Mutating a nanobody against a Bacteroidales IPExxxVDY family protein

Target, an IPExxxVDY family protein from a Bacteroidales bacterium: MAKKISLKLGYESPFTVFSVFTSEKEYRLAWLINQQLGIELKRIADYSHYFSESQSGYFPIYRHHYKQYRMQMFLLGNKGEEGPIVNSSPVPDFLILFWNRSGLFDLKQFQKDVKKIQQVQTLVELNQKTLAKHEDFFYGLEYFLTEQKVI

Starting nanobody, numbered sequentially: QVQLQESGGGLVQAGGSLRLSCAASGRLFGIYVMGWFRQAPGKEREFVAAIRRVNGKTYDADSVKGRFAISRDNAKNTVYLQMNSLKPEDTAVYYCAALRASPGGGGEYEVDYWGQGTQVTVSS

Co-folded model of the target and the binder:
Amino acid sequence: MAKKISLKLGYESPFTVFSVFTSEKEYRLAWLINQQLGIELKRIADYSHYFSESQSGYFPIYRHHYKQYRMQMFLLGNKGEEGPIVNSSPVPDFLILFWNRSGLFDLKQFQKDVKKIQQVQTLVELNQKTLAKHEDFFYGLEYFLTEQKVI
Amino acid sequence: QVQLQESGGGLVQAGGSLRLSCAASGRLFGIYVMGWFRQAPGKEREFVAAIRRVNGKTYDADSVKGRFAISRDNAKNTVYLQMNSLKPEDTAVYYCAALRASPGGGGEYEVDYWGQGTQVTVSS
Repeated sequence: MAKKISLKLGYESPFTVFSVFTSEKEYRLAWLINQQLGIELKRIADYSHYFSESQSGYFPIYRHHYKQYRMQMFLLGNKGEEGPIVNSSPVPDFLILFWNRSGLFDLKQFQKDVKKIQQVQTLVELNQKTLAKHEDFFYGLEYFLTEQKVI
Repeated sequence: QVQLQESGGGLVQAGGSLRLSCAASGRLFGIYVMGWFRQAPGKEREFVAAIRRVNGKTYDADSVKGRFAISRDNAKNTVYLQMNSLKPEDTAVYYCAALRASPGGGGEYEVDYWGQGTQVTVSS
């Protein structure tokens, strides 16, 4: 019987992630963000999130491609019938995720602009400790987005 | 449920090359890293190379750095190990491995599935 073998490779999330608190529905929040930022979040196929090998749920997701930065932005619903994807206290209503975030992108201005939206109650960047606790989600999301050919 | 099948081993002269393949069957849910390990007679199984499934980042053991290259073909659900400049000390059974995130997280990955192994013998 072979011993359990492991590798310590470190975790590097390809995402920069914000939690969003709002009473708005996904399509309304996407529209508000588009107006405020002058971007074009468009709905793509629902994200199939696996809570376990046998338990999954579908979550709405919108995408905007920042061509000049070669990065992607996503708006993802966090709450569904099978429970939330990120189960923090309090539980976010949505997540905003950047894939391959460019250092040239003004992340602080992005935050200021989103906070100007009256319907956005809170916008909080998730720290690395929180990201590490949700490694299965972030790897699953990366896999899904690769299948969708949007990353 | 996942089965890993290695191929491409054999006998080769020192300085030669071999390419190992590892085909995965079944669902790879929760598997984030694929890797190669090897075990020489009387020794413990040791790490050779690993590759992340999605972004393709690779990791090599110091003993093979510059000589071996791990790669993947996601469409075929297959991982390869290109072995160049082979030495007699590379003689071992080579095992494919599929790794999941360890329960504590924090960037540690544990082997969930092993292949049956393929023998590589390097003669002088």

All structures and binding effects described here are computed, and none is measured.

1. The first step makes Arg52Phe, Arg53Thr and Gly106Ser in the nanobody, which is predicted to bind far more tightly. In CDR2, Arg52 hydrogen-bonds to target Tyr139 and the Gly10 backbone, whereas Phe52 lies against target Leu9, Gly10, Tyr11 and Tyr139, a largely nonpolar patch that plausibly suits a ring. Thr53 replaces a glancing contact with target Tyr143 by hydrogen bonding to Tyr139, and the backbone of Ser106 in CDR3 bonds to target Lys8. Their contributions cannot be separated, and all three carry forward in the best design so far.

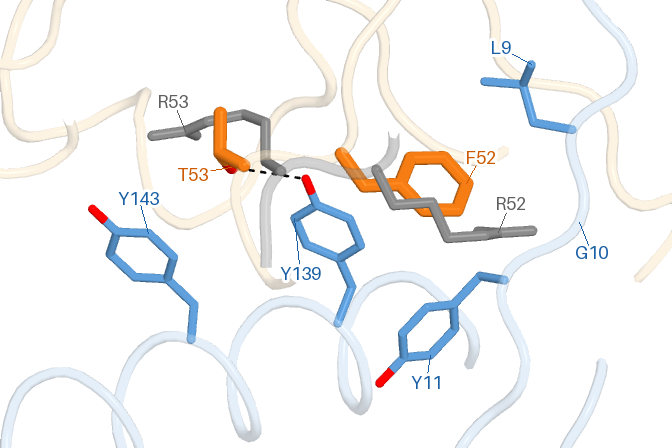
Arg52Phe and Arg53Thr near target Leu9, Tyr11, Tyr139 and Tyr143, with old side chains gray, new ones orange and target residues blue. Only one of the repeated predictions is pictured each time, with dashes for its possible hydrogen bonds; the text follows the consensus of the predictions, so the two can differ.

2. With Tyr32Leu and Tyr59Asn, the modelled interface deteriorates sharply. Beforehand, the backbone of Tyr32 in CDR1 hydrogen-bonds to target Tyr139, while Tyr59 in CDR2 rests on target Leu9 and bonds to the Gly10 backbone. A short, polar asparagine may cover that leucine poorly, but the variant cannot be placed reliably on the target.

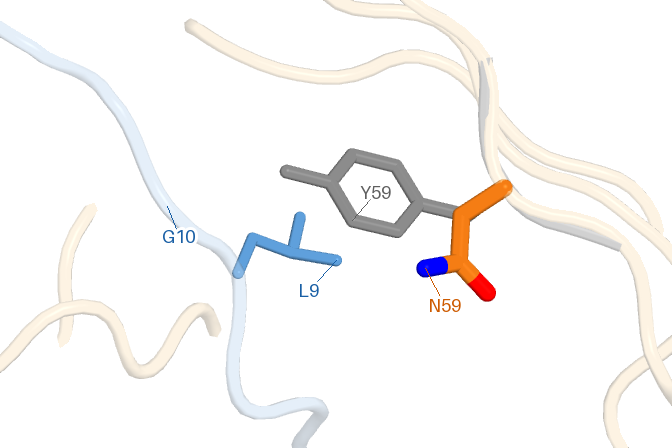
Tyr59Asn, overlaid on the earlier pose, beside target Leu9 and Gly10.

3. Tyr59Arg, Arg100Leu and Tyr109Ser are expected to give a much weaker binder. In CDR3, Arg100 forms a salt bridge with target Asp136 and bonds to the Tyr50 backbone, neither of which a leucine side chain can do. Tyr109 pairs its backbone with target Leu7, lies against Leu9 and hydrogen-bonds to Glu135. Serine probably leaves a gap there, though the new binding geometry is uncertain.

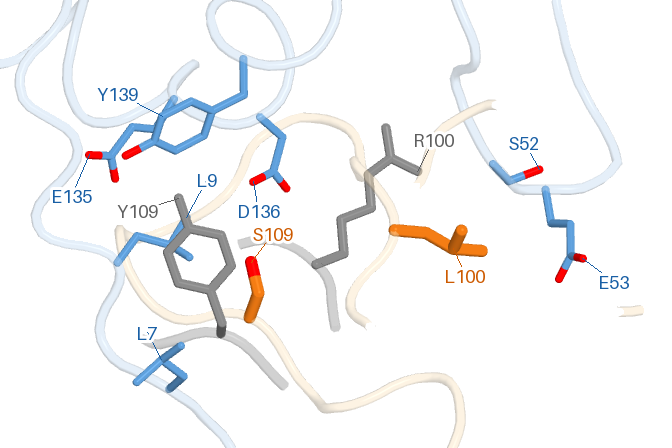
Tyr109Ser and Arg100Leu with target Leu7, Leu9, Glu135 and Asp136.

4. This step combines Phe29Ile, Lys57Ser and Tyr59Ser, and the predicted effect is strongly negative. Binder residues Phe29 and Lys57 only graze target Tyr143 and Gly10, respectively. Suspicion therefore falls on losing Tyr59's packing against target Leu9, but no dependable model of the complex confirms it.

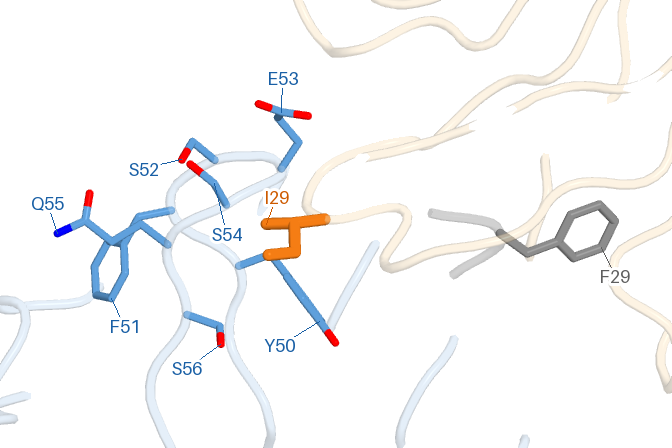
Phe29Ile, superposed on the earlier pose, with target residues Tyr50 to Ser56.

5. After Phe29Tyr and Tyr109Arg, the modelled interaction gets much weaker. The first mutation merely adds a hydroxyl to a lightly engaged ring. The second puts a flexible, charged chain where a ring meets target Leu9 and Glu135, and seems the likelier cause, although the new contacts are unresolved.

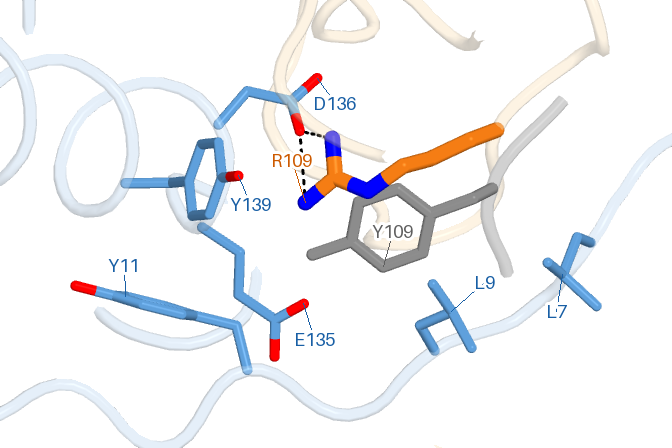
Tyr109Arg among target Leu7, Leu9, Glu135 and Tyr139.

6. The variant carrying Phe52His and Tyr59Gln is predicted to bind far more weakly. Both original rings touch target Leu9, and both replacements are smaller and more polar. Poorer burial of that leucine is a reasonable guess in the absence of a trustworthy pose.

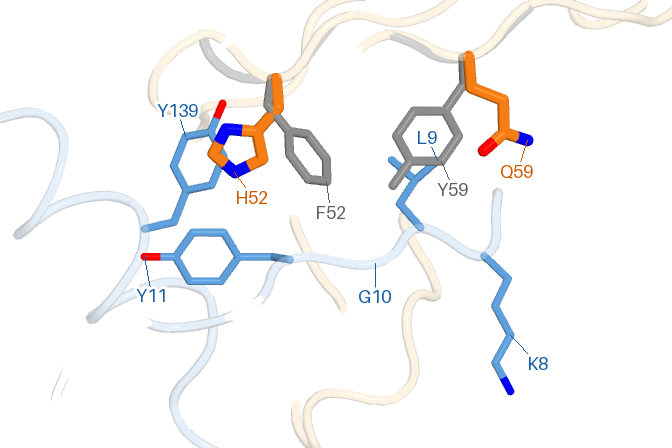
Phe52His and Tyr59Gln, overlaid on the earlier pose, near target Leu9, Gly10, Tyr11 and Tyr139.

7. Phe52Trp, Gly105Tyr and Tyr113Trp together have a large negative predicted effect. Tryptophan may crowd Phe52's place beside target Leu9 and Tyr139. In CDR3, Gly105 just brushes target Ala132 and Lys133, and Tyr113 hydrogen-bonds to target Glu53. Added bulk could upset any of these sites, but the variant's placement is too uncertain to say which.

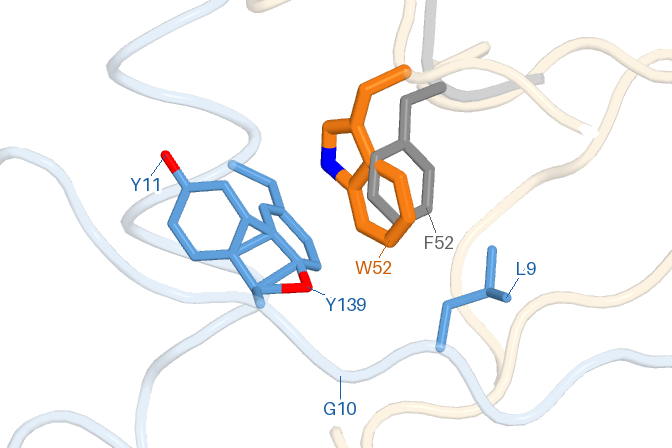
Phe52Trp with target Leu9, Gly10, Tyr11 and Tyr139.

8. Next come Val54His and Glu108Asp, and the modelled interface deteriorates greatly. His54 touches target Tyr139, Glu142 and Tyr143, just as valine does, while Asp108 trades a hydrogen bond to target Ser6 for a salt bridge with Lys8. These local contacts do not explain the decline, though losses elsewhere, including Arg100's bond to the target Tyr50 backbone, may contribute.

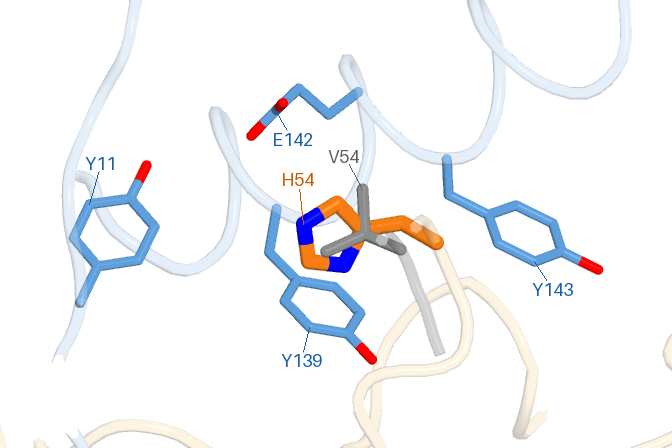
Val54His beside target Tyr139, Glu142 and Tyr143.

9. With Val54Gly and Tyr59Lys, the nanobody is expected to be a stronger binder. Gly54 gives up valine's packing but makes a backbone hydrogen bond to target Thr146. Nearby, Thr53 settles against target Tyr143 and Asn55 bonds to target Glu142, suggesting that glycine lets CDR2 fit this helix better. Lys59 loses the bond to target Gly10 yet still touches Leu9, presumably through its hydrocarbon stem, so tyrosine is not essential here. Neither mutation is tested alone, and both join the best design so far.

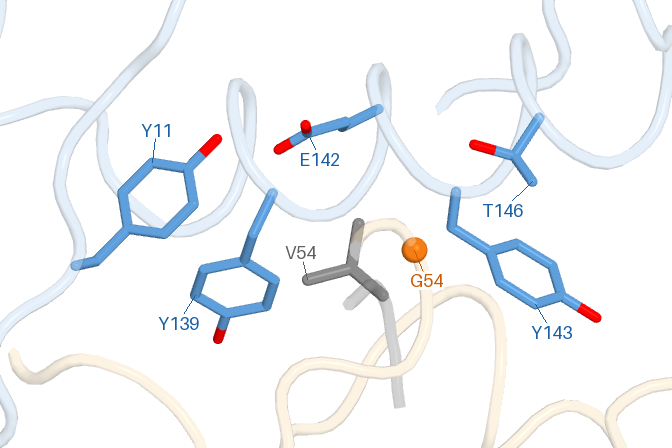
Val54Gly with target Tyr139, Glu142, Tyr143 and Thr146.

10. Ala101Tyr and Gly105Trp make the modelled interaction weaker. The backbone of Ala101 bonds to target Tyr139, whereas Tyr101 bonds to the target Ala132 backbone and leans on Glu135 and Asp136. Trp105 finds no lasting partner. Meanwhile Arg100 loses its salt bridge to target Asp136, a cost that may outweigh the added packing.

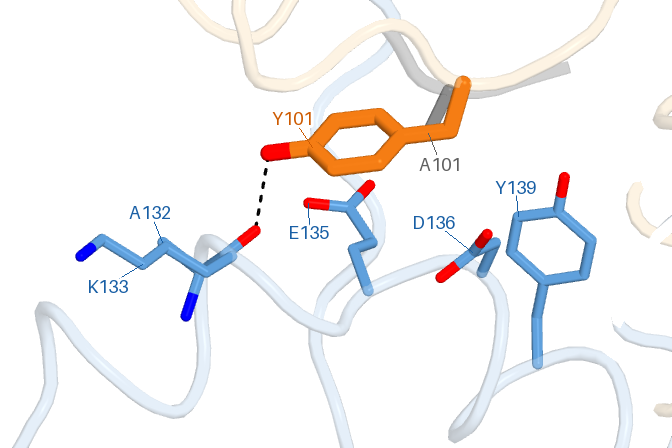
Ala101Tyr near target Ala132, Glu135, Asp136 and Tyr139.

11. For Tyr32Ser, Arg100Lys and Ala101Pro, the predicted effect is strongly negative. Lys100 keeps the charge but neither of arginine's links to target Tyr50 and Asp136. Pro101, which has no backbone NH, sits against target Tyr139 and Glu142 without alanine's hydrogen bond. Ser32 does bond to target Glu142, but the whole nanobody shifts, perhaps because CDR3 has lost its anchors.

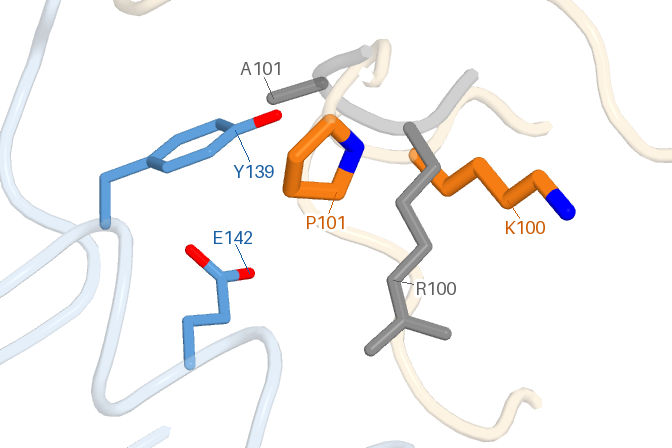
Ala101Pro and Arg100Lys with target Tyr139 and Glu142, the old binder superposed on the new pose.

12. This step introduces Arg27Asn, Thr53Tyr and Tyr113His, and the design is predicted to bind much more weakly. Asn27 loses arginine's packing against target Tyr50, while His113 preserves the contacts with target Glu53. Tyr53 reaches target Tyr139, Tyr143 and Glu147, but framework Asn74 loses its packing on that Tyr143. The losses may outweigh the gains, though the contacts alone do not explain so large a drop.

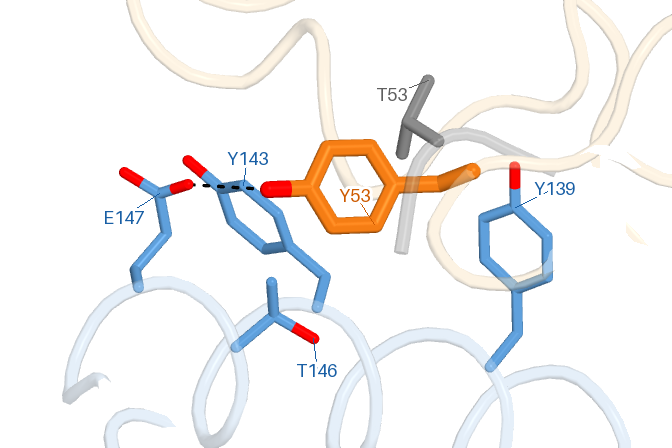
Thr53Tyr among target Tyr139, Tyr143, Thr146 and Glu147.

13. Under Phe29His, Phe52Gln and Asn55Val, the modelled interface deteriorates severely. Gln52 still touches target Leu9 and bonds to the Gly10 backbone, but lacks the ring's contacts with target Tyr11 and Tyr139. Val55 swaps the hydrogen bond to target Glu142 for packing against Glu12. His29 gains bonds to the backbone of the target helix, yet the nanobody moves, consistent with the original CDR2 residues holding it in place.

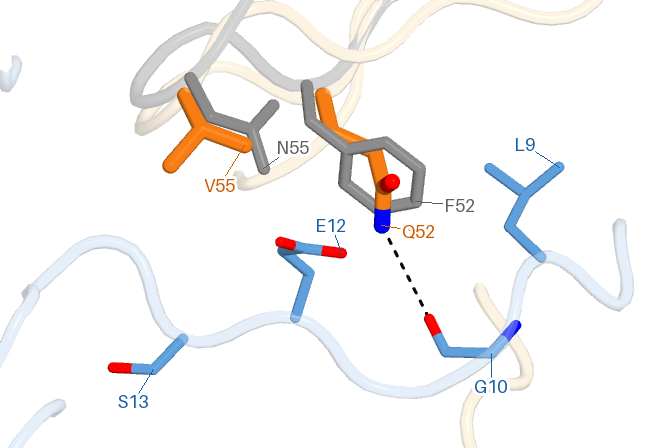
Phe52Gln and Asn55Val near target Leu9, Gly10 and Glu12, with the old binder overlaid on the new pose.

14. Ile31Val, Asn55Thr and Gly105Leu are expected to yield a far weaker binder. Ile31 in CDR1 rests against target Tyr50 and Glu53, whereas the shorter valine only skims the surface. Thr55 stays beside target Glu142 without the hydrogen bond, and Leu105 makes no stable contact. CDR3 also loses hydrogen bonds to target Ser6, Glu135 and Tyr139, so several small losses may add up.

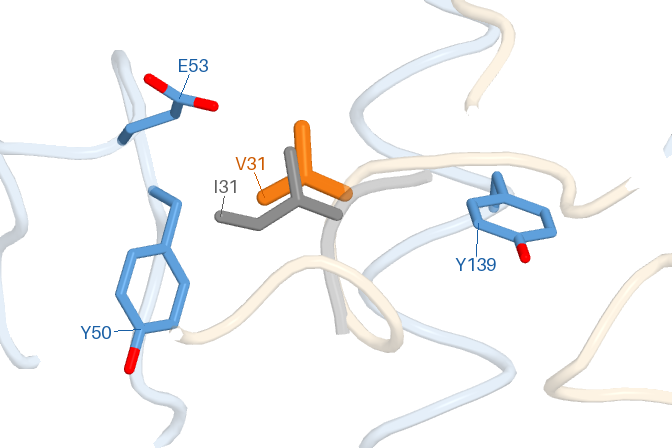
Ile31Val with target Tyr50, Glu53 and Tyr139.

15. With Arg100Lys and Tyr113Asn, the modelled interaction gets weaker. Lys100 again fails to engage target Tyr50 and Asp136, suggesting that bridging them takes arginine's broad guanidinium group and not just a positive charge. Asn113 also loses tyrosine's hydrogen bond and packing with target Glu53, so either mutation could be responsible.

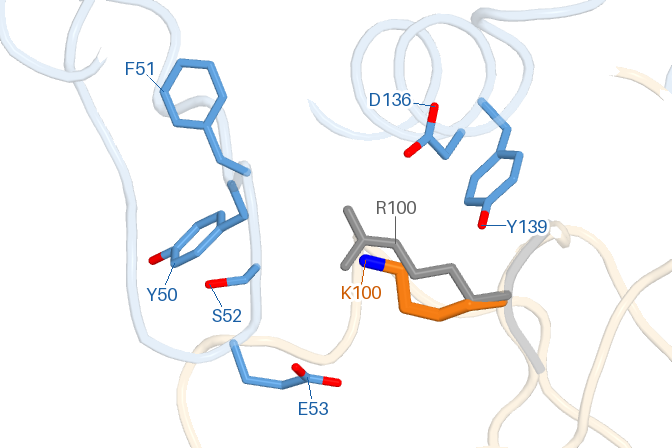
Arg100Lys near target Tyr50, Glu53, Asp136 and Tyr139.

16. The pair Arg100Tyr and Glu110Asp has a strongly negative predicted effect. Tyrosine cannot reproduce the salt bridge to target Asp136, and aspartate may be too short to lie along target Lys4 as Glu110 does. Both explanations are tentative, since no reliable arrangement of the complex emerges.

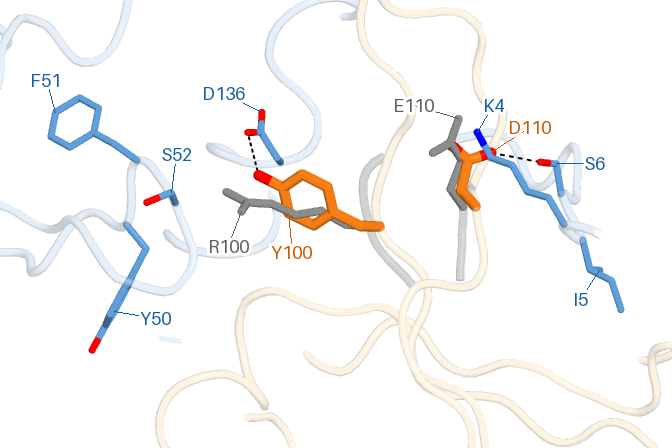
Arg100Tyr and Glu110Asp with target Lys4, Tyr50 and Asp136.

17. Given Tyr32Gly and Val33Ser, the nanobody is predicted to bind far more weakly. Tyr32 only lightly touches target Glu53 and Tyr139, but Val33 packs against the latter. Ser33 holds no steady contact, and the binder repositions, leaving Gly32 near target Trp99. The original side chains may support the shape of CDR1 as well as its packing.

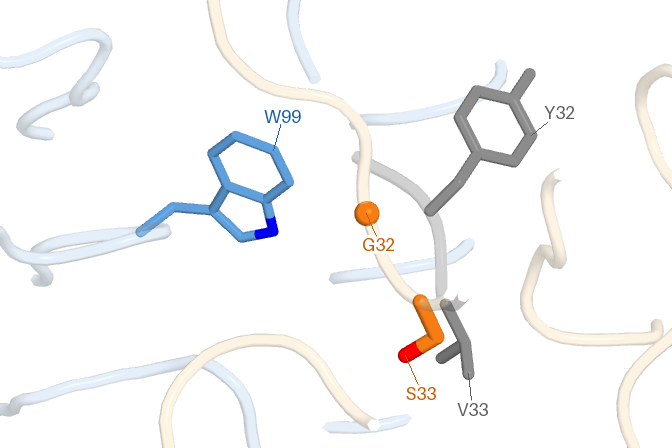
Tyr32Gly and Val33Ser with target Trp99, the old binder superposed on the new pose.

The best design overall comes from step 9 and carries Arg52Phe, Arg53Thr, Val54Gly, Tyr59Lys and Gly106Ser. Its interface is modelled with confidence, and it is expected to be a much stronger binder than the starting nanobody.

Final sequence: QVQLQESGGGLVQAGGSLRLSCAASGRLFGIYVMGWFRQAPGKEREFVAAIFTGNGKTKDADSVKGRFAISRDNAKNTVYLQMNSLKPEDTAVYYCAALRASPGGSGEYEVDYWGQGTQVTVSS

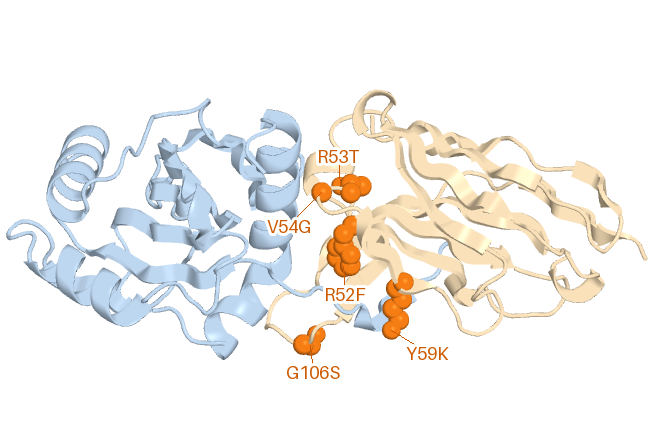
The final complex, with the target pale blue, the binder pale orange and the mutated side chains as orange spheres.

The predictions favor a binder that grips both the target's Ile5 to Leu9 strand and its helical face around Tyr139. On the strand, binder Tyr109 and Val111 pair backbone to backbone, while framework Phe37, Phe47 and Trp114 cover target Ile5 and Leu7. Phenylalanine at binder position 52 spans strand and helix. Along the helix, the favored CDR2 combines small residues at 53 and 54 with a hydrogen-bonding Asn55. Position 59 accepts tyrosine or lysine against target Leu9, although combinations containing arginine or shorter polar residues fare badly.

The models also favor keeping binder Arg100 for target Asp136 and Tyr50, Tyr113 for target Glu53, and nonpolar Ile31 and Val33 in CDR1. They disfavor combinations that put polar residues or tryptophan at 52, remove the ring at 109, replace Arg100 even with lysine, or add bulk at 101 and 105. Because every step changes several residues, these preferences for individual positions remain inferences.